# Design review: a three-helix minibinder against a Streptomyces HEPN-domain protein

The target is an SAV-6107-like HEPN domain-containing protein from Streptomyces; the chain used here may be only one domain of it.

Target sequence: MRAEAPVHRWPDVGRMVDWRSADALVLTADSVLNRAVEAPPARELVEERSRRLRRGLGEWCEVFAGATHPGARALVRAGRRRVSRPEGGGGEENAWLVLRQVAALVRGFHDLAVRLRGHEGAESP

The binder is a 66-residue minibinder built from three helices.

Starting binder: QEEEEEFIEEFLKDGFTGEEFRKFIIFLIFIDLIDKIEKFFDKYGLDYPDKQKAQKKLWRIFRELL

Predicted complex (target, then binder):
């Protein structure tokens, strides 16, 4: 007879997430997303933000990697595809659009994690 | 079918409102569409300005849905 495996629908984000770093990173994501899609910043800024946001996105994927909830699995699949994909052809304008996709995923993970953190607090009397 | 019902039920179990669920699903669809447009244009070697125009339109639509 096998013991029940612990299965978590969601990660324990209150314990697993470095919230100081996550909150700082989401501000970077917001600065990207708040900029008009037609108005890319300087190439060097796009490259710098892409490196930070890709690293952070990878970390988010690891936080949610063991979660069984189908929404978490969908986000992790999307994040992993974007982290592993080279920025590729299409020049500076394509790099900007890719950066926006990475930023949107970071924001999406952050929003979900904040929601889950609040839910954990509500359940904990 | 059955997976879709389970997906919705799983979110409702966690206390997500219908509006929170709707926003999450729209976000997932948007990300998937952006990725599909990129893959389609890359696969067929199509003109990068046309890809960029299509993606920019999706970004405008996404902003309005949120």
């Amino acid at each position: 007879m096998r013991a029940e495996a612990p299965v978590h629908r969601w990660p324990d984000v209150g314990r697993m997430v470095d919230w100081r770093s996550a909150d700082a990173l989401v501000l970077t994501a917001d600065s990207v997303l708040n900029r008009a899609v037609e108005a890319p910043p300087a190439r060097e800024l796009v490259e710098e933000r892409s490196r930070r946001l890709r690293r952070g996105l990878g970390e988010w994927c690891e936080v949610f990697a063991g979660a069984t909830h189908p929404g978490a699995r969908a986000l992790v699949r999307a994040g992993r595809r974007r982290v592993s994909r080279p920025e590729g052809g299409g020049g500076e304008e394509n790099a900007w659009l890719v950066l926006r996709q990475v930023a949107a995923l970071v924001r999406g993970f952050h929003d979900l994690a904040v929601r889950l953190r609040g839910h954990e607090g509500a359940e904990s009397p | 079918q059955e997976e879709e019902e389970e997906f919705i039920e799983e979110f409702l179990k966690d206390g997500f409102t219908g509006e929170e669920f709707r926003k999450f699903i729209i976000f997932l669809i948007f990300i998937d569409l952006i990725d599909k447009i990129e893959k389609f244009f890359d696969k067929y070697g199509l003109d990068y300005p046309d890809k960029q125009k299509a993606q920019k339109k999706l970004w405008r639509i996404f902003r309005e849905l949120l």

The target site is mostly helical and rich in arginine. Arg9 lies in a loop at one end, near Trp10 and His69. Arg77, Arg81, Arg82, Arg85, Arg100, Arg107 and Arg115 are spread around the rest. Between these charges run greasy or small surfaces: Pro70, Gly71, Ala74 and Leu75, then Leu97, Ala104, Leu105 and Leu112. Binder helices 1 and 2 cover most of this, while helix 3 reaches Leu33, Val37, Glu93 and Asn94.

Structures and outcomes alike are computed; no effect described here has been tested at the bench. Each variant is compared with the parent, meaning the best design so far.

## 1. Gln52→Ile

The short version for Gln52→Ile: likely better binding, by prediction. Residue 52 sits on helix 3, facing the target's Glu93 and Leu97. The parent's glutamine rests against both, and so does the isoleucine. The contacts are the same in kind, so the gain probably comes from a greasier side chain suiting Leu97 better than a polar amide does. Ile52 is carried forward.

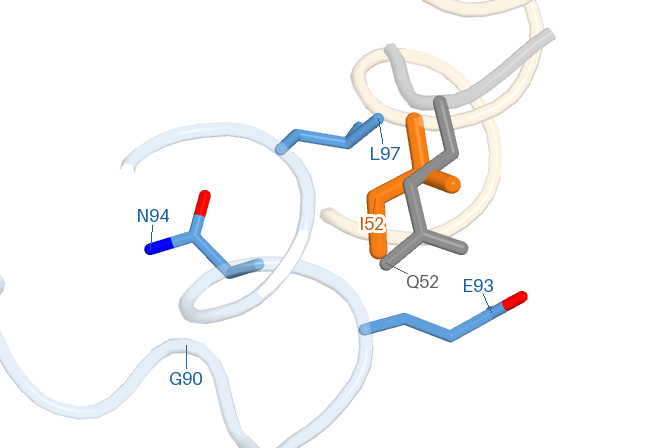
Gln52→Ile beside target residues Gly90, Glu93, Asn94 and Leu97, with the old side chain gray, the new one orange and the target blue. Each close-up shows one of several predicted models, with close polar atoms joined by dashes; the text goes by what most predictions agree on, which may be fewer bonds.

## 2. Phe7→Ile + Asp14→Leu + Glu20→Lys + Lys39→Arg

The variant with these four edits is predicted to bind the target less tightly than the parent. On helix 1, Ile7 keeps Phe7's contacts with Pro70 and Gly71. Asp14 forms a salt bridge with target Arg9 and hydrogen bonds to Trp10 and His69; Leu14 keeps only contact with Trp10. On helix 2, Glu20 pairs with Arg115, and Lys20 has no steady contact. Arg39, like Lys39, sits near the like charge of Arg81. Binder Glu10 also loses its salt bridge to Arg9. The loss of acids facing arginines is a likely reason, though the edits cannot be separated. The parent stays.

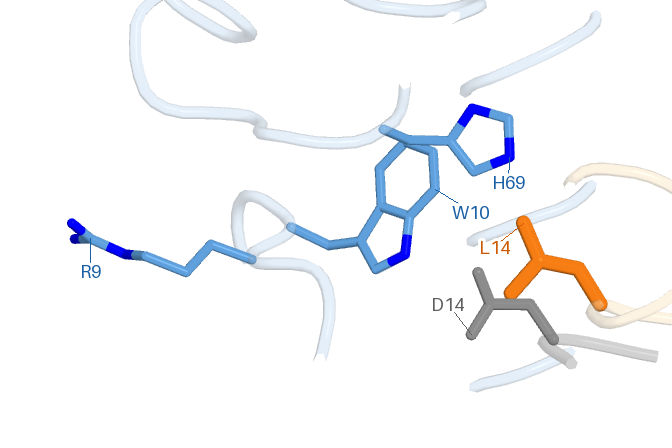
Asp14→Leu, one of the four edits, beside target residues Arg9, Trp10 and His69.

## 3. Ile26→Ala + Tyr48→Glu + Lys51→Met

Together, Ile26→Ala, Tyr48→Glu and Lys51→Met render the binder more potent at binding the target, according to the model. Residue 26, on helix 2, has no steady target contact before or after. On helix 3, Tyr48 lies against Gly90, whereas the side chain of Glu48 hydrogen bonds to the backbone of Gly91. Lys51 gives up a hydrogen bond to Asn94, and Met51 hardly meets that residue. Elsewhere, binder Gln55 gains a hydrogen bond to Gln101. The new polar contact at Gly91 may help, but no variant isolates it. All three edits join the parent.

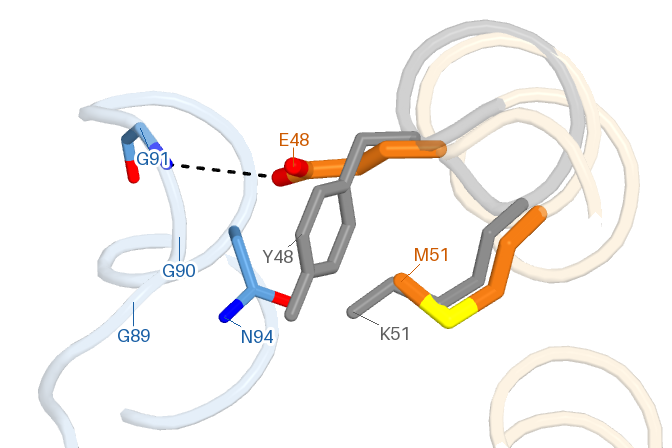
Tyr48→Glu and Lys51→Met beside target residues Gly89, Gly90, Gly91 and Asn94.

## 4. Phe40→Tyr

Predicted binding for Phe40→Tyr against the target: likely equal to that of the parent. Residue 40 is on helix 2, and neither the phenylalanine nor the tyrosine has a steady target contact. The edit adds one hydroxyl to an aromatic ring, and with no target residue nearby to meet it, little change is a reasonable result. The parent keeps Phe40.

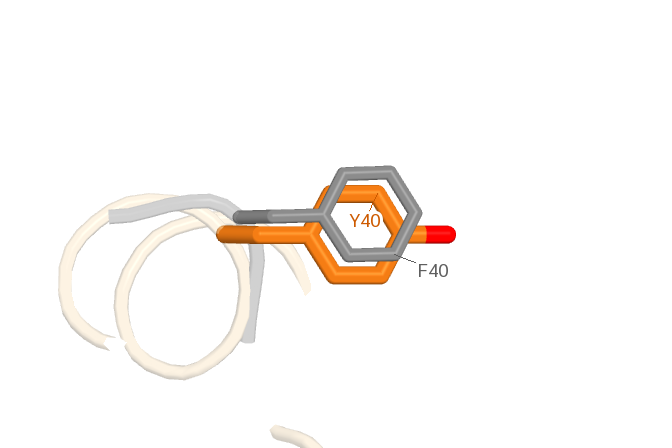
Phe40→Tyr, with no target residue close enough to be drawn.

## 5. Phe11→Leu

Given Phe11→Leu, the model would expect binding that is diminished. Residue 11 is on helix 1, where the parent's phenylalanine lies against His69 and Gly71. Leu11 still meets His69 but loses Gly71. Its neighbor Glu10 loses its salt bridge and backbone hydrogen bond to Arg9, while Leu28 gains contact with Leu75. Since this edit stands alone, the predicted loss belongs to it. Leucine is smaller and has no aromatic ring, so it probably fills this spot less well. The parent keeps Phe11.

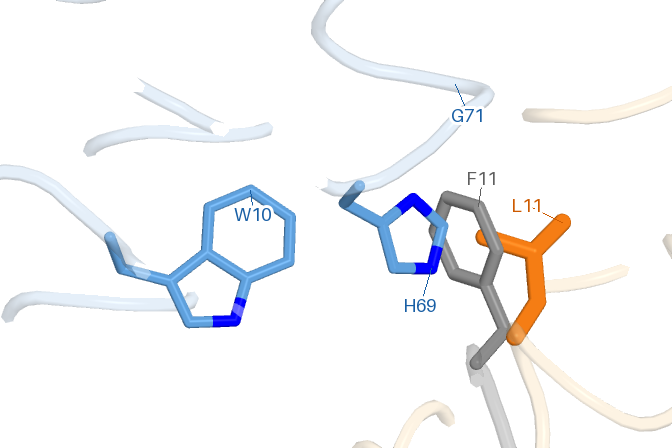
Phe11→Leu beside target residues Trp10, His69 and Gly71.

## 6. Glu10→Trp + Glu20→Trp + Ile34→Gln

The short version for Glu10→Trp + Glu20→Trp + Ile34→Gln: likely worse binding, as modelled. In the parent, Glu10 pairs with Arg9 and touches His69 and Pro70; Trp10 of the binder leans on His119 instead. Glu20 has a salt bridge with Arg115, which Trp20 replaces with contact to Leu112 and Arg115. On helix 2, Gln34 keeps Ile34's contact with Gln101 and adds a hydrogen bond. Asp14 also loses its salt bridge to Arg9. Tryptophan offers surface but no negative charge, a plausible handicap beside two arginines. The parent is unchanged.

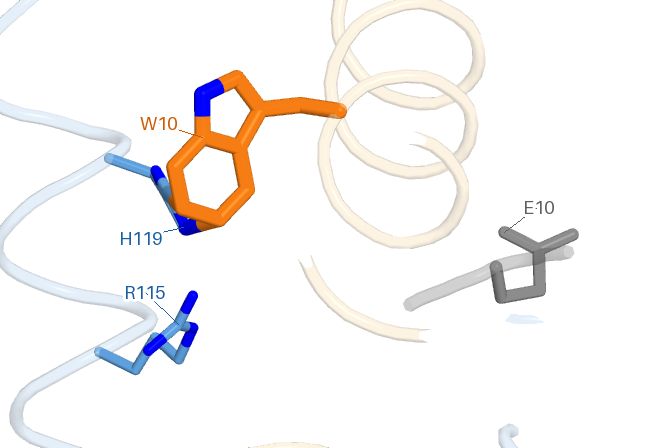
Glu10→Trp beside target residues Arg115 and His119, with the old binder laid onto the new pose.

## 7. Phe11→Leu + Asp14→Glu + Glu38→Val

The variant with Phe11→Leu, Asp14→Glu and Glu38→Val should bind the target far less tightly than the parent, by prediction. Leu11 again keeps His69 and loses Gly71. Glu14 retains the negative charge and the hydrogen bond to Trp10, yet loses the salt bridge to Arg9 and the hydrogen bond to His69. On helix 2, Glu38 pairs with Arg82 and Arg85, and Val38 reaches neither. Leu11 alone is predicted to weaken binding, but the drop here is larger. Removing a charge that faces two arginines may add to it, though the shares are unknown. The parent stands.

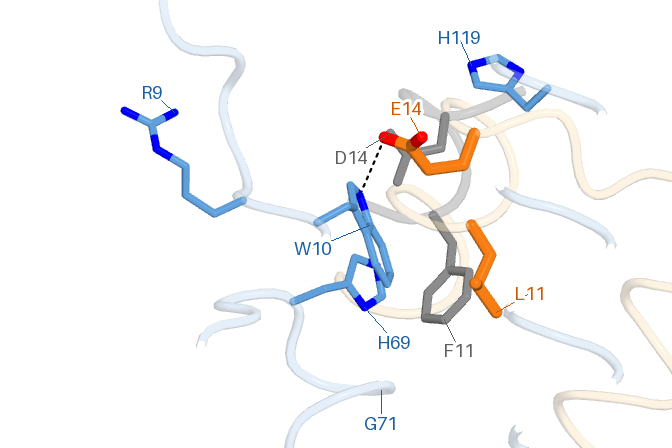
Phe11→Leu and Asp14→Glu beside target residues Arg9, Trp10, His69, Gly71 and His119.

## 8. Glu10→Lys + Lys13→Ala + Asp14→Asn + Glu20→Ala

This combination renders the binder less potent at binding the target in the model's ranking. The binder shifts on the target. Lys10 and Asn14 have no steady contact where Glu10 and Asp14 both pair with Arg9. Ala20 only grazes Arg115, losing Glu20's salt bridge. Lys13 scarcely meets Arg9 in the parent, and Ala13 does not meet it at all. Three acids vanish from an arginine-lined edge, which probably matters more than losing one lysine, but the edits are not tested apart. The parent is retained.

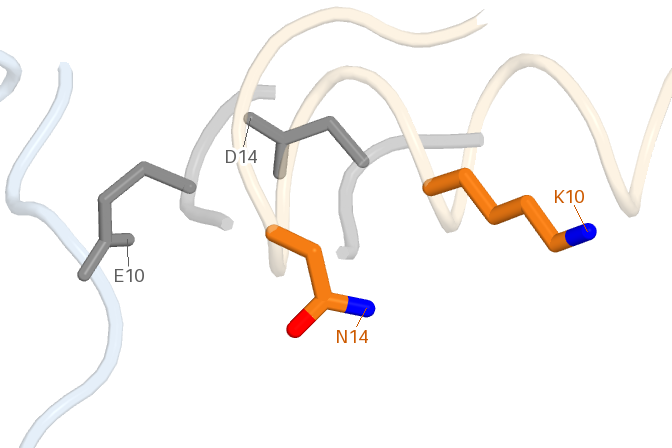
Glu10→Lys and Asp14→Asn, with the old binder laid onto the new pose and no target residue close enough to be drawn.

## 9. Phe11→His + Glu38→Asp + Glu48→Lys

Predicted binding for Phe11→His + Glu38→Asp + Glu48→Lys: likely worse than that of the parent. The pose moves. His11 leaves Gly71, rests on His8 and makes backbone hydrogen bonds to His8 and His69. Asp38 keeps its charge but loses Arg82 and Arg85, perhaps because its side chain is shorter. Lys48 swaps the hydrogen bond to Gly91's backbone for contact with Gly89 and Gly90. Phe7 also comes away from Pro70 and Gly71. No single edit can be blamed, and the parent remains.

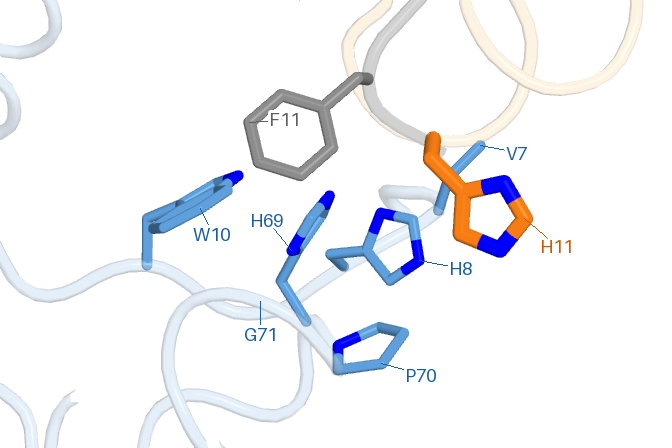
Phe11→His beside target residues Val7, His8, Trp10, His69, Pro70 and Gly71.

## 10. Phe16→Leu + Phe27→Leu + Trp59→Thr

Given Phe16→Leu, Phe27→Leu and Trp59→Thr, the model would expect binding that is essentially unaltered. Leu16, in the loop after helix 1, keeps Arg115 but loses Leu112. Leu27, on helix 2, holds Leu75 and Ala104 but drops Leu105 and Gly108. On helix 3, Trp59 covers Leu33, Val37, Arg100 and Gln101; Thr59 meets only Val37 and Leu97. Glu10 loses its Arg9 contacts too. The shifted pose gains contacts at Leu28, Phe30 and Ile31, but the contacts do not clearly explain why so much lost surface costs so little. The parent keeps all three aromatics.

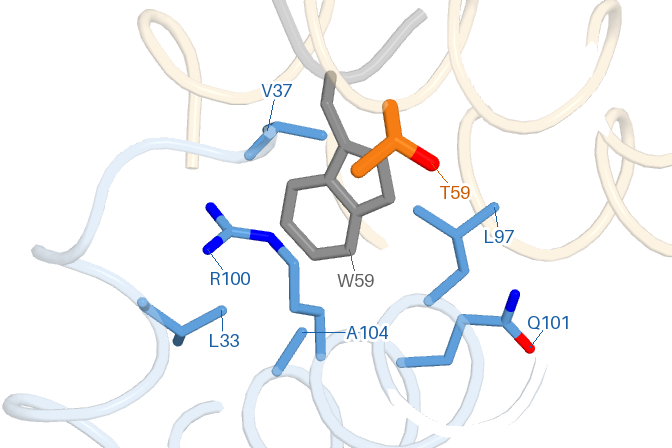
Trp59→Thr beside target residues Leu33, Val37, Leu97, Arg100, Gln101 and Ala104.

## 11. Phe11→His + Asp14→Arg + Glu48→Met + Leu66→Ala

The short version for Phe11→His + Asp14→Arg + Glu48→Met + Leu66→Ala: likely much worse binding, by prediction. His11 and Arg14 have no steady contact, so the parent's grip on His69, Gly71, Arg9 and Trp10 goes. Met48 rests on Gly90 and Asn94 instead of hydrogen bonding to Gly91. At the binder's C-terminus, residue 66 loses its backbone hydrogen bond to Arg107. Placing an arginine where an acid faced Arg9 invites repulsion, a likely contributor among four edits. The parent carries on.

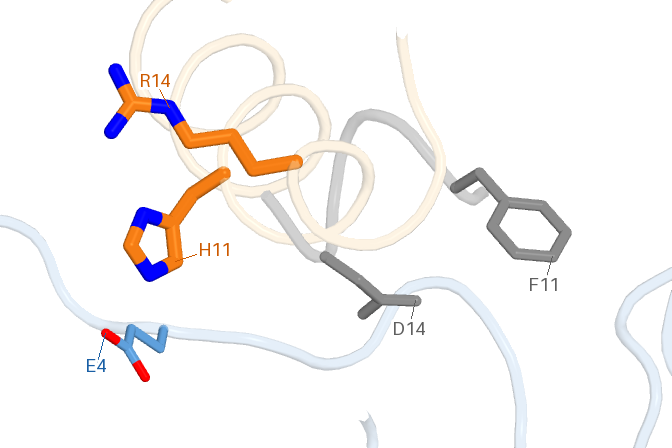
Phe11→His and Asp14→Arg beside target residue Glu4, with the old binder laid onto the new pose.

## 12. Phe11→Val + Gly15→Ala + Phe24→Tyr

The variant with Phe11→Val, Gly15→Ala and Phe24→Tyr is expected to bind the target less tightly than the parent. Val11 touches His119 rather than His69 and Gly71. Ala15, in the loop after helix 1, keeps the backbone hydrogen bond to Arg115 and adds side-chain contact. Phe24, on helix 2, sits against Gly71 and Leu75; Tyr24 makes only slight contact with Leu75, Gly108 and Leu112. The pose shifts, and Glu10 loses Arg9. Valine's small side chain is a poor stand-in for a phenyl ring, a likely part of the loss. The parent is kept.

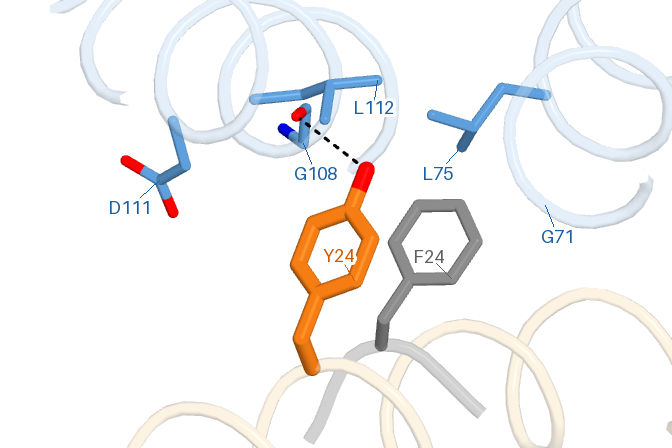
Phe24→Tyr beside target residues Gly71, Leu75, Gly108, Asp111 and Leu112.

## 13. Glu10→Lys + Glu38→Ala + Lys56→Leu + Leu66→Val

Together these four edits render the binder far less potent at binding the target, as predicted. The model settles on no reliable placement for this variant, so its new contacts cannot be read. In the parent, Glu10 pairs with Arg9, Glu38 with Arg82 and Arg85, and Lys56, on helix 3, with Glu93; residue 66 hydrogen bonds to Arg107 through its backbone. The edits remove three side chains whose charges complement the target, a plausible cause of the collapse. The parent stays.

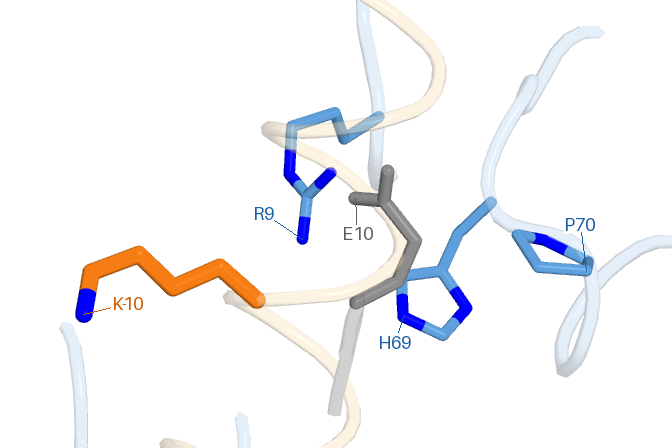
Glu10→Lys beside target residues Arg9, His69 and Pro70, with the variant laid onto the earlier design's pose.

## 14. Leu28→Pro

Predicted binding for Leu28→Pro against the target: likely far worse than that of the parent. Residue 28 lies midway along helix 2, where leucine rests on Ala74. Pro28 touches Leu75 instead, and Glu10 and Asp14, over on helix 1, both lose their salt bridges to Arg9. Only one residue changes, so the large predicted loss is its own. Proline fits poorly inside a helix, and a disturbed helix 2 is the likely reason. The parent keeps Leu28.

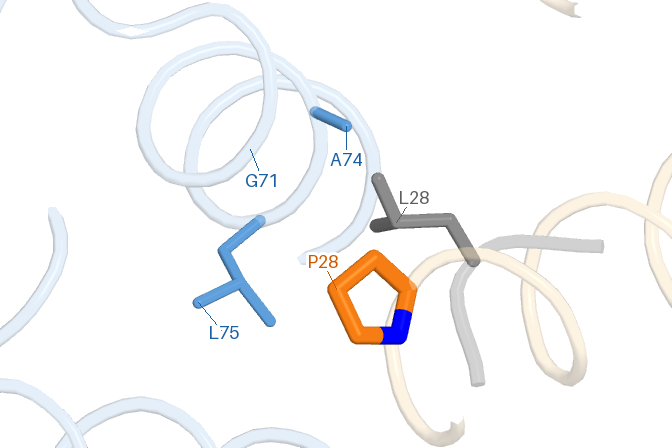
Leu28→Pro beside target residues Gly71, Ala74 and Leu75.

## 15. Glu6→Tyr + Phe7→Ile + Phe27→Leu + Ile31→Leu

Given Glu6→Tyr, Phe7→Ile, Phe27→Leu and Ile31→Leu, the model would expect binding that is greatly improved. On helix 1, Glu6 has no steady contact, while Tyr6 lies on Pro70. Ile7 keeps Pro70 and Gly71. On helix 2, Leu27 narrows its contacts to Ala104, while Leu31 spreads from Leu105 to Arg82 and Gln101 and makes a backbone hydrogen bond to Arg82. Binder Glu3 gains a salt bridge with Arg77. Tyr6's new aromatic contact with Pro70 may contribute, but the credit belongs to the set. All four edits become part of the parent.

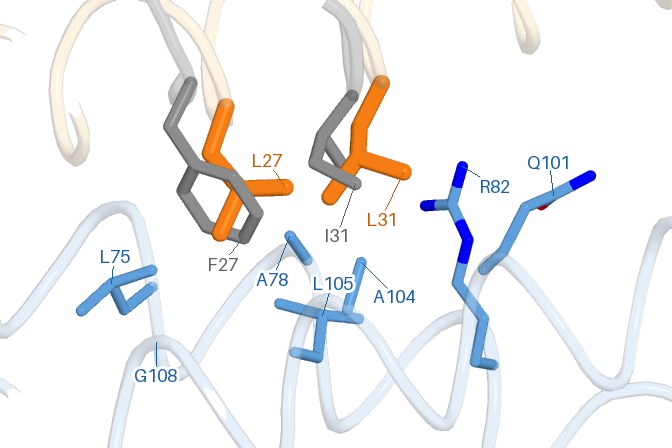
Phe27→Leu and Ile31→Leu beside target residues Leu75, Ala78, Arg82, Gln101, Ala104, Leu105 and Gly108.

## 16. Ile34→Ala

The short version for Ile34→Ala: likely no change in predicted binding. Residue 34, on helix 2, has only marginal contact with Arg82 and Gln101 in the parent, and alanine's contact is just as thin. Trimming a side chain that does so little at the interface should cost little, which fits the result. The parent keeps Ile34.

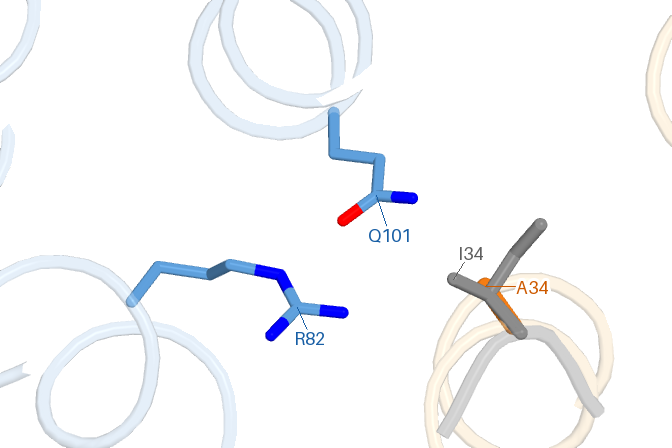
Ile34→Ala beside target residues Arg82 and Gln101.

## 17. Glu10→Met + Phe11→Glu + Glu20→His + Met51→Arg

The variant with these four edits should, by prediction, bind the target less tightly than the parent. Met10 has only a faint contact with Pro6, in place of Glu10's salt bridge to Arg9. Glu11 has no steady contact, where Phe11 meets Trp10, His69 and Gly71. His20 still touches Arg115 and hydrogen bonds to it, but without the salt bridge. Arg51 gains a hydrogen bond to Asn94. The pose shifts, and Tyr6 and Ile7 lose Pro70. Swapping a greasy ring for a charged side chain at position 11 is a likely contributor. The parent is unchanged.

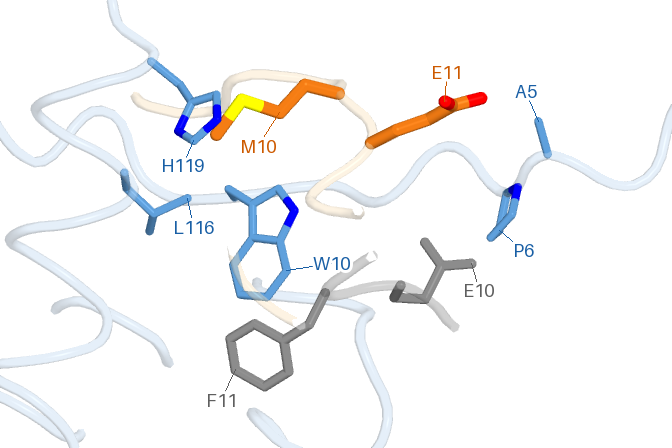
Glu10→Met and Phe11→Glu beside target residues Ala5, Pro6, Trp10, Leu116 and His119, with the old binder laid onto the new pose.

## The overall best design

The best design is the parent left standing after the last variant. It carries Glu6→Tyr, Phe7→Ile, Ile26→Ala, Phe27→Leu, Ile31→Leu, Tyr48→Glu, Lys51→Met and Gln52→Ile, and is predicted to bind far better than the starting binder.

Final binder: QEEEEYIIEEFLKDGFTGEEFRKFIALLIFLDLIDKIEKFFDKYGLDEPDMIKAQKKLWRIFRELL

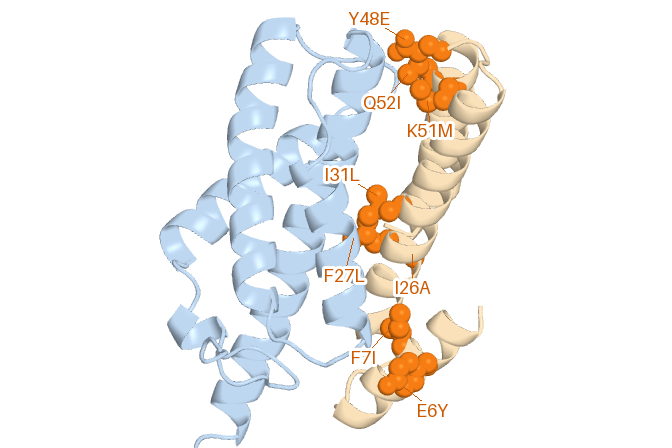
The whole final complex, with the target pale blue, the binder pale orange and the side chains that differ from the start shown as orange spheres.

## What this target wants from a binder

The predictions favor an aromatic anchor at position 11, against His69 and Gly71. Leucine alone weakens predicted binding there, and histidine, valine and glutamate appear only in variants that lose.

They also favor acids facing the arginines: Glu10 and Asp14 toward Arg9, Glu20 toward Arg115, and Glu38 toward Arg82 and Arg85. Every replacement tried at these positions falls in a losing variant, including the conservative Asp14→Glu and Glu38→Asp. All came with other edits, however, so the cost of each is unknown. One variant even holds its rank after Glu10 loses contact with Arg9.

Along helix 2, greasy side chains suit the surface from Ala74 to Leu105. Leucine is tolerated at 27 and belongs to the strongest set together with Leu31. Position 34 tolerates alanine. On helix 3, Ile52 is favored on its own beside Leu97, and Glu48 is favored as part of a set. Trp59 covers much surface, yet its loss within a group costs little, so its importance is open.

What to avoid, on these predictions, is proline at position 28 inside helix 2, and lysine or arginine in place of the acids near Arg9 and Arg115. Phe40 has no steady target contact, so edits there offer little to gain.